The target was an archaeal protein containing a Nudix hydrolase domain. Its site spanned several β-strands, the surrounding loops and a few helical residues, and the binder was a 68-residue helical miniprotein. All structures and binding outcomes here were predictions from modelled interfaces, not measurements.

Target sequence: MPIKKCIVAGCMVIEGGRMLMVKHKKLGIWVPPGGHVEENEFPYEAAIRETKEETGIDVELIGDDNVKHTDEAAHTLPEPFVILYENVPYKTQPMHIHFDMVYVGNRIGGEIAANDESTDIRWMSKDEISIMETFPNVREVALKALERYGNL

Starting binder: QPVFRPAFLDEILGDDPENPTDEGVRRIAEFFAAAGMPRAAVERMGAAIKEKNPAARERFLRLYRELQ

In silico complex, binder last:
Amino acid sequence: MPIKKCIVAGCMVIEGGRMLMVKHKKLGIWVPPGGHVEENEFPYEAAIRETKEETGIDVELIGDDNVKHTDEAAHTLPEPFVILYENVPYKTQPMHIHFDMVYVGNRIGGEIAANDESTDIRWMSKDEISIMETFPNVREVALKALERYGNL
Amino acid sequence: QPVFRPAFLDEILGDDPENPTDEGVRRIAEFFAAAGMPRAAVERMGAAIKEKNPAARERFLRLYRELQ
Repeated sequence: MPIKKCIVAGCMVIEGGRMLMVKHKKLGIWVPPGGHVEENEFPYEAAIRETKEETGIDVELIGDDNVKHTDEAAHTLPEPFVILYENVPYKTQPMHIHFDMVYVGNRIGGEIAANDESTDIRWMSKDEISIMETFPNVREVALKALERYGNL
Repeated sequence: QPVFRPAFLDEILGDDPENPTDEGVRRIAEFFAAAGMPRAAVERMGAAIKEKNPAARERFLRLYRELQ
């Protein structure tokens, strides 16, 4: 059986030293918004789309601008903050492998106040992220992103 | 350790996570053990299964513990 390989993308949205998190309804754990990259979609587009769909927030992706280029044929895109190889194990079955394109972004519009309790979406401080229920690597990556971008 | 997204977690849990099939129980238990799911979330999942299917809950918790 072939191993499924998927590209996923999401966004750690940072505003005022806080990061946007979504609480999974069944599991009660907190994760950044994101999902699968769709057919005819680029990873950066998926990060923006999934953030909007899951939280109502419009985002502009940010990254280090080591190389910047724009002309009629091409332009620079924001780099992911990190790209993760994620293994979804299942003992006796083919596993999923995810290339997870983890972006950082700024809010440029949208509001979540009306939907907070239906989807349970919050702007989490560094201290809240340190104690929230989540996977160890989500906490670690989120705290690193706040360290780098949290004073924007 | 994976960084998981809300929609992907729903895919792992399946259509009816409170009443999983035998394969569903195994899939969820193996994922929870491998991913480092917080203990409180494991307990919530077990409680949700017990309400719908006590036998599946016991199998889920047993498999999870064995995989620790």

The binder's N-terminal loop lay along target L84, E86 and N137, and its first helix met target H24, V31 and H98. Its other helices reached target L27, Y90 and F135. The starting design served as the running best until a mutant surpassed it. All edits refer to binder residues.

## Mutant 1

R5Q, F31L and F32Y together sharply reduced predicted binding. R5, in the N-terminal loop, had formed a salt bridge with target D100, while F31 and F32 in helix 2 had rested on target F135 and L27. The mutant could not be placed reliably, and no single edit could be blamed.

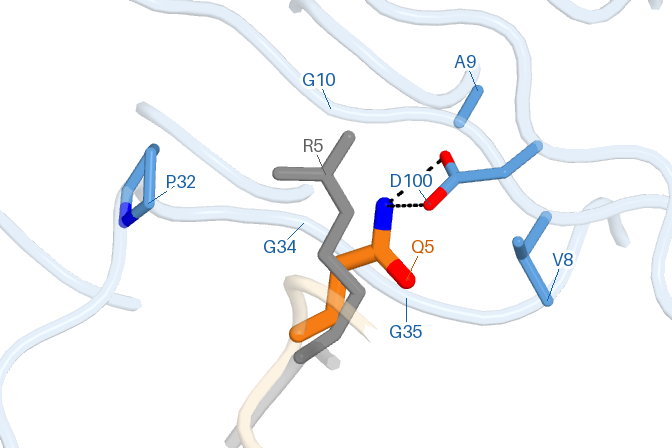
R5Q near target G10, G34 and D100, with the old side chain in gray, the new one in orange and target residues in blue. In every panel, a dashed line is a polar contact in that particular model; the text goes by what most predictions agree on, which may be fewer bonds.

## Mutant 2

D10L, in helix 1, was strongly disfavored by the calculation. The aspartate had hydrogen-bonded to target H24, which a leucine side chain cannot do. No dependable binding mode emerged, suggesting that this polar link helped to position the helix.

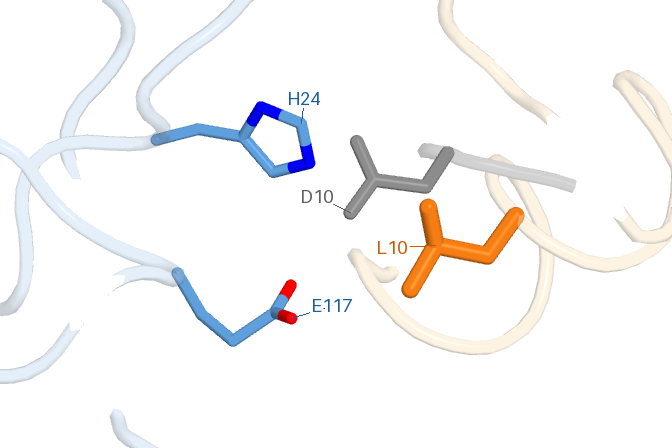
D10L beside target H24 and E117.

## Mutant 3

With R5S, E23D and R44Q, the binder was much less likely to bind, by the model. R5 and R44 (helix 3) had been salt-bridged to target D100 and E133, whereas E23 (helix 2) had no consistent partner. Removing both positive charges was a plausible cause, but the pose was too uncertain to tell.

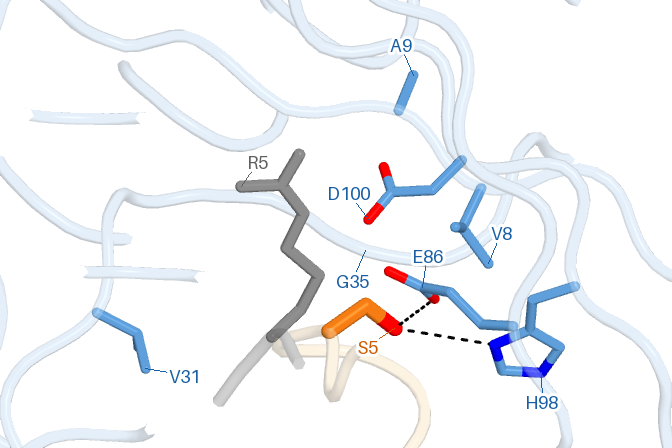
R5S among target V8, G35, H98 and D100.

## Mutant 4

R5H improved predicted binding and was carried forward. Arginine had lain against target G10, G34 and G35 while pairing with D100. Histidine instead sat against target P33 and G34 and hydrogen-bonded to D100. A compact ring may have suited this glycine-lined pocket, keeping a polar partner for the aspartate without a long side chain.

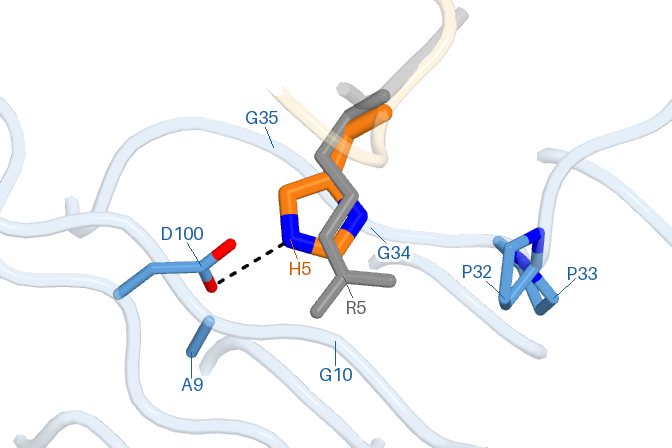
R5H with target P33, G34 and D100.

## Mutant 5

P6F, A7G and K50F made the modelled interaction stronger, and all three joined the running best. The binder shifted on the target. In helix 1, P6 had touched target V22, V31 and E54, while F6 kept V31 in this model. A7 had grazed target G34, and G7 had no stable contact.

In helix 3, F50 met target K91, where K50 had lacked a partner. Binder H5 also settled against target G10 and D100, although binder E18 lost its salt bridge to target K26. The gain could not be assigned to one edit.

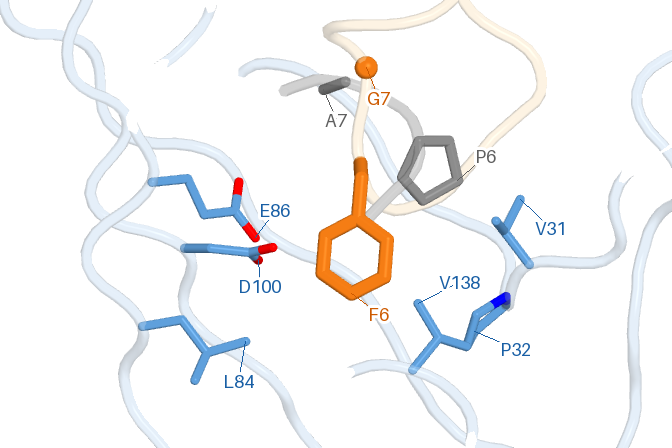
P6F and A7G near target V31, P32 and D100, with the old binder superposed on the new pose.

## Mutant 6

Predicted affinity decreased steeply with F4N, D10H and A35W. The pose moved, and W35 in helix 2 engaged target E86, F135 and N137, where alanine had made only glancing contact. Loop residue 4 touched the target lightly before and after. However, H10 lost the aspartate's hydrogen bond to target H24, and binder H5 left target G10, P33 and G34. The new tryptophan contacts apparently did not offset these losses.

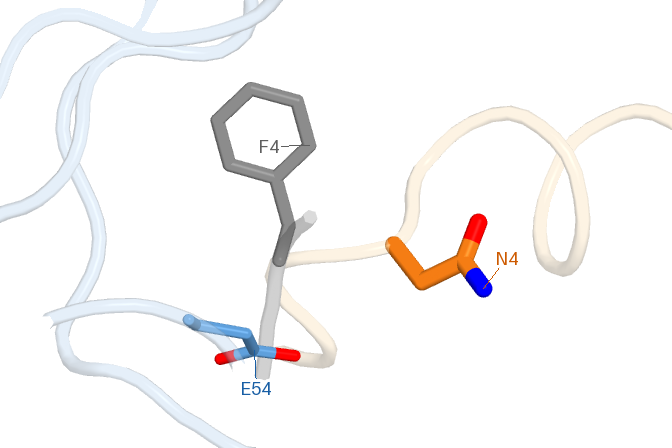
F4N near target E54, with the old binder superposed on the new pose.

## Mutant 7

The calculation heavily disfavored P2G, A35N and I49T. Loop residue P2 had no persistent contact, and A35 had only brushed target F135 and P136, but I49 in helix 3 had nestled against target L27 and K91. A smaller, polar threonine may have weakened that packing, and glycine may have loosened the loop. Without a trustworthy pose, both remained guesses.

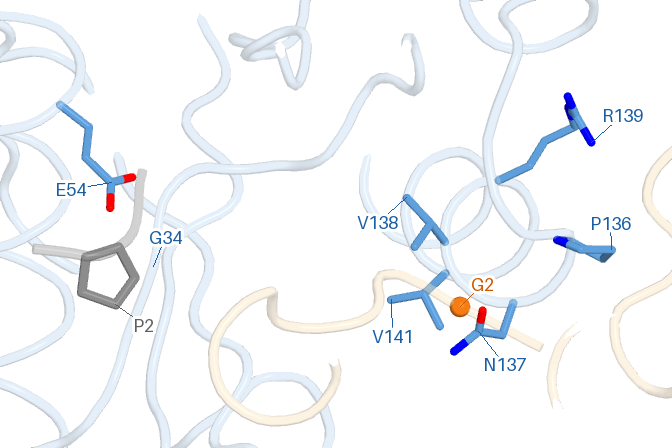
P2G near target P136, N137 and V138, with the mutant superposed on the earlier design's pose.

## Mutant 8

I12W, G36L and M45D left the modelled interaction far weaker. The backbone of I12 in helix 1 had hydrogen-bonded to target K91, loop residue G36 had skimmed target P136, and M45 in helix 3 had leaned on target L27. A charge beside that leucine could have been costly, as could replacing a loop glycine. The model found no convincing placement.

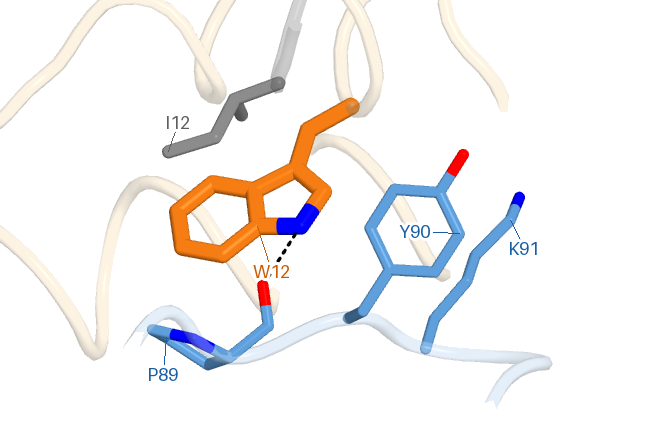
I12W beside target P89, Y90 and K91.

## Mutant 9

E11T, in helix 1, left predicted binding essentially unchanged and was not kept. Glutamate had hydrogen-bonded to target H36 and Y90, whereas threonine packed against target V88, Y90 and H98. The new packing may have compensated for the lost bonds.

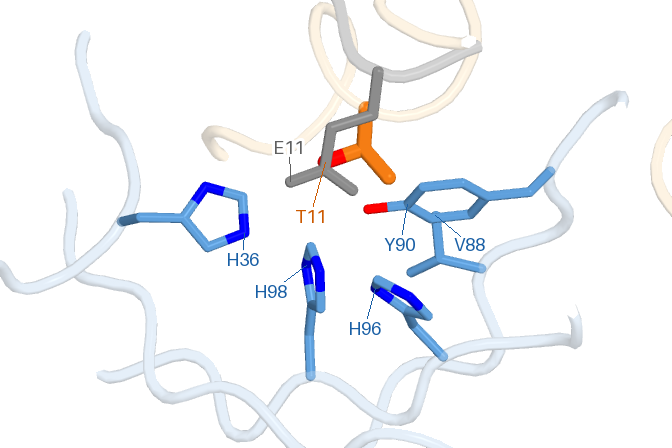
E11T among target H36, V88, Y90 and H98.

## Mutant 10

F8V increased predicted affinity and entered the running best. Both side chains at this helix 1 position contacted target H98. Binder F4 now reached target V88, while binder F31 left target F135. The smaller valine may have given the neighboring loop room to settle, though the contacts did not establish this.

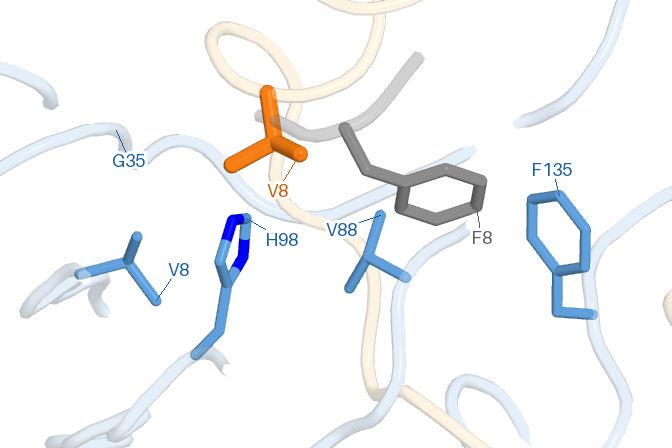
F8V near target V88, H98 and F135.

## Mutant 11

Q1K reduced predicted binding. The N-terminal glutamine had lain against target N137 and hydrogen-bonded to it through the backbone, while lysine only grazed target Y85 and N87. Binder V3 also lost its packing on target L84 and its backbone hydrogen bond to E86. The edit seemed to pull the loop out of register.

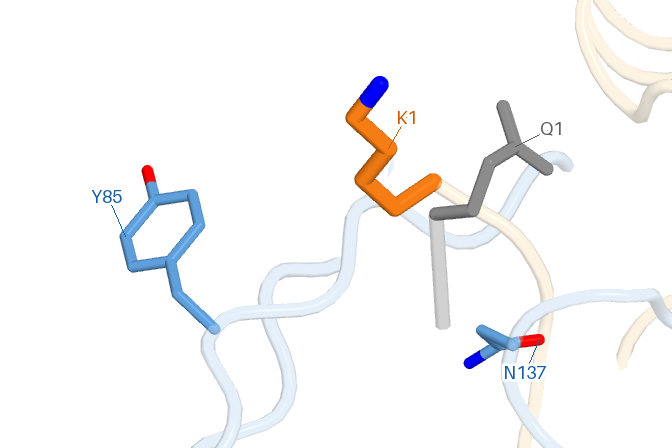
Q1K with target Y85 and N137.

## Mutant 12

E11D, N19E and F32Y made the binder far less likely to bind, by the model. The shorter D11 kept the hydrogen bond to target H36 but lost the one to Y90. Loop residue 19 still brushed target T92, and residue 32 still met target F135. Elsewhere, binder I12 left target Y90 and binder T21 lost a hydrogen bond to target K91. These modest changes did not clearly explain so large a drop.

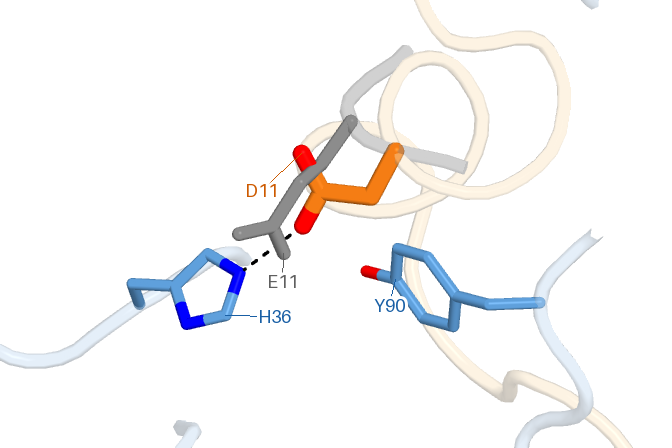
E11D beside target H36 and Y90.

## Mutant 13

With F6A, the modelled interaction got weaker. In the running best, F6 filled a pocket lined by target V22, H24, V31, E54, E117 and S118, and its backbone hydrogen-bonded to target P32. Alanine made only faint contact there, probably because a methyl group left most of the pocket empty.

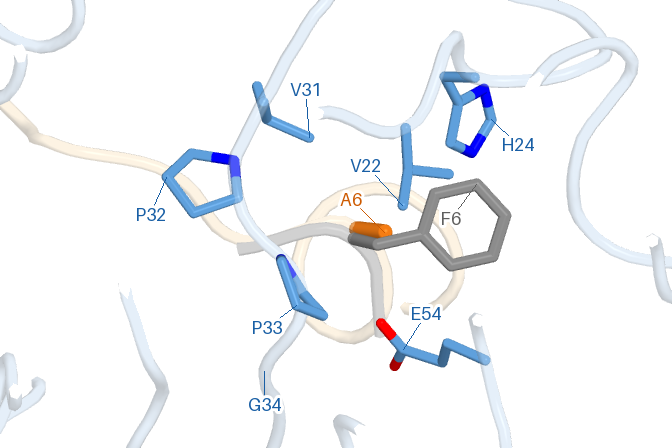
F6A among target V22, H24, V31 and E54.

## Mutant 14

H5Q was disfavored by the calculation. Glutamine stayed against target G34 and D100, but its hydrogen bond went to the backbone of target G35 instead of to D100. It also traded the histidine's packing on target A9 and G10 for V8. Polarity alone seemed insufficient, and a direct bond to the aspartate probably mattered.

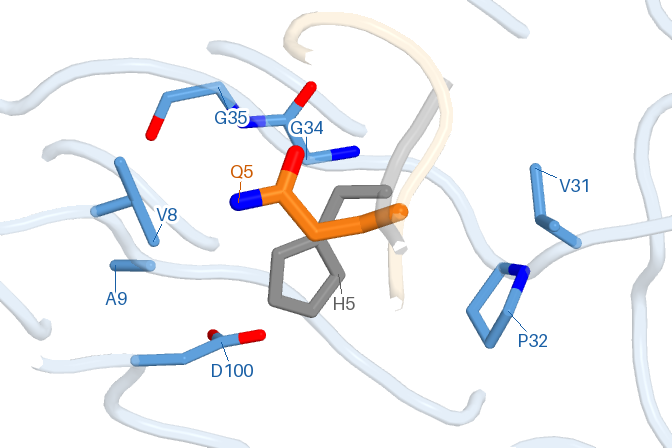
H5Q with target V8, G34, G35 and D100.

## Mutant 15

Predicted affinity fell greatly with I49N. Isoleucine had packed against target L27 and K91, with a backbone hydrogen bond to the latter, while asparagine held no lasting contact. This suggested a need for a nonpolar side chain against the leucine and the lysine's aliphatic stem, consistent with mutant 7, which carried I49T.

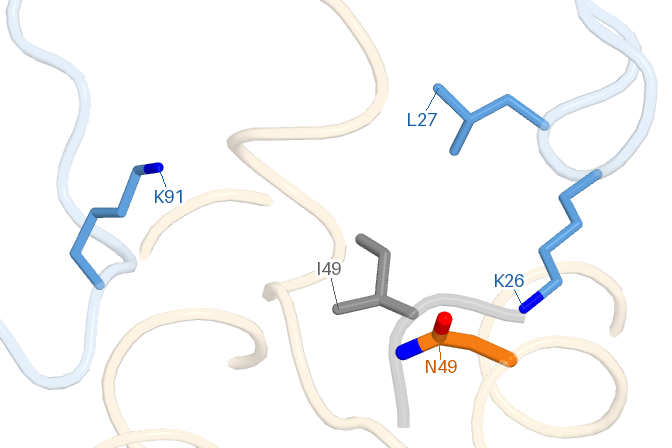
I49N near target K26, L27 and K91.

## Mutant 16

A48G, in helix 3, greatly reduced predicted binding. Alanine had only skimmed target K26 and L27, and glycine skimmed K26 alone, too small a change to explain the result. Glycine may instead have destabilized the helix that presented binder I49.

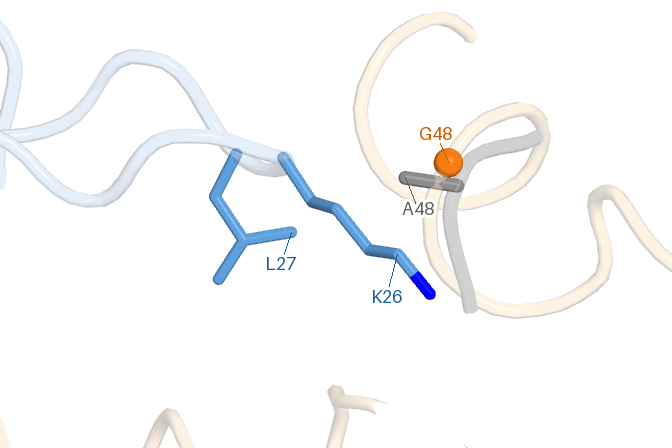
A48G beside target K26 and L27.

## Mutant 17

I12W alone made no appreciable difference to predicted binding and was not kept. Isoleucine had contacted target V88 and Y90. Tryptophan kept Y90, reached target L27 and hydrogen-bonded to the backbone of target P89, while binder R27 lost target Q93 and P94. This tolerance pointed toward G36L or M45D as the trouble in mutant 8, although that background had lacked F8V.

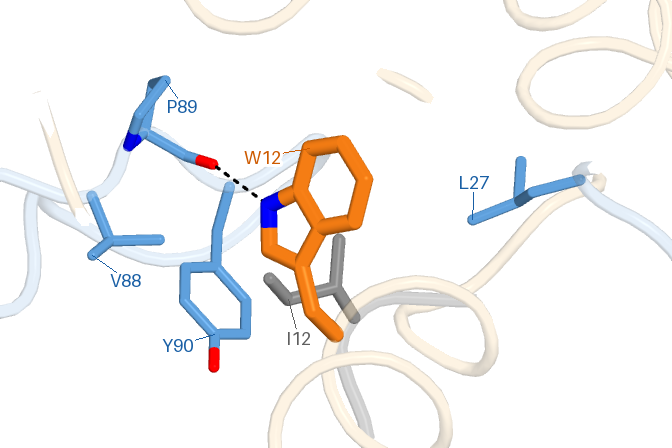
I12W among target L27, V88, P89 and Y90.

## What the predictions favored

The best design overall was mutant 10, carrying R5H, P6F, A7G, F8V and K50F. Its predicted binding was far better than that of the start, and its interface was modelled with confidence.

Final binder: QPVFHFGVLDEILGDDPENPTDEGVRRIAEFFAAAGMPRAAVERMGAAIFEKNPAARERFLRLYRELQ

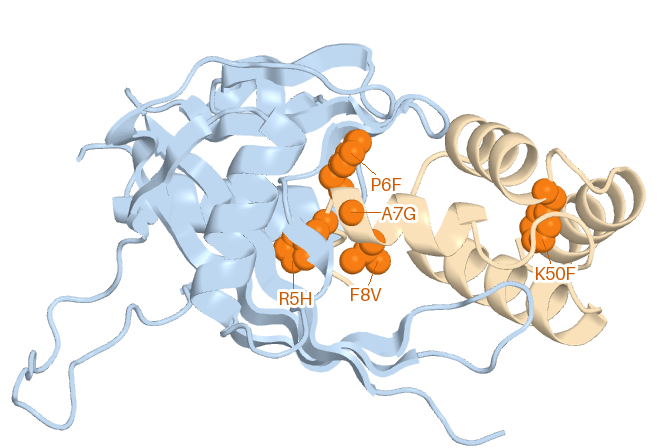
The final complex, with the target in pale blue, the binder in pale orange and the side chains that differ from the start as orange spheres.

The predictions favored a binder anchored by its N-terminal loop and first helix. Binder Q1 and V3 lay along target N137, L84 and E86. Position 5 did best as histidine, bonding to target D100. Position 6 preferred a large aromatic ring to alanine in the pocket by target V22 and V31, while position 8 preferred valine to phenylalanine against target H98. Aspartate at position 10 supplied a hydrogen bond to target H24, despite the like charge of nearby target E117.

In helix 3, the predictions favored nonpolar I49 against target L27 and K91, with helix-forming A48 beside it. G7 and F50 were present but never tested alone, and T11 and W12 were tolerated without gain. The substitutions to avoid, by the model, were lysine at 1, glutamine at 5, alanine at 6 and, above all, leucine at 10, glycine at 48 and asparagine at 49.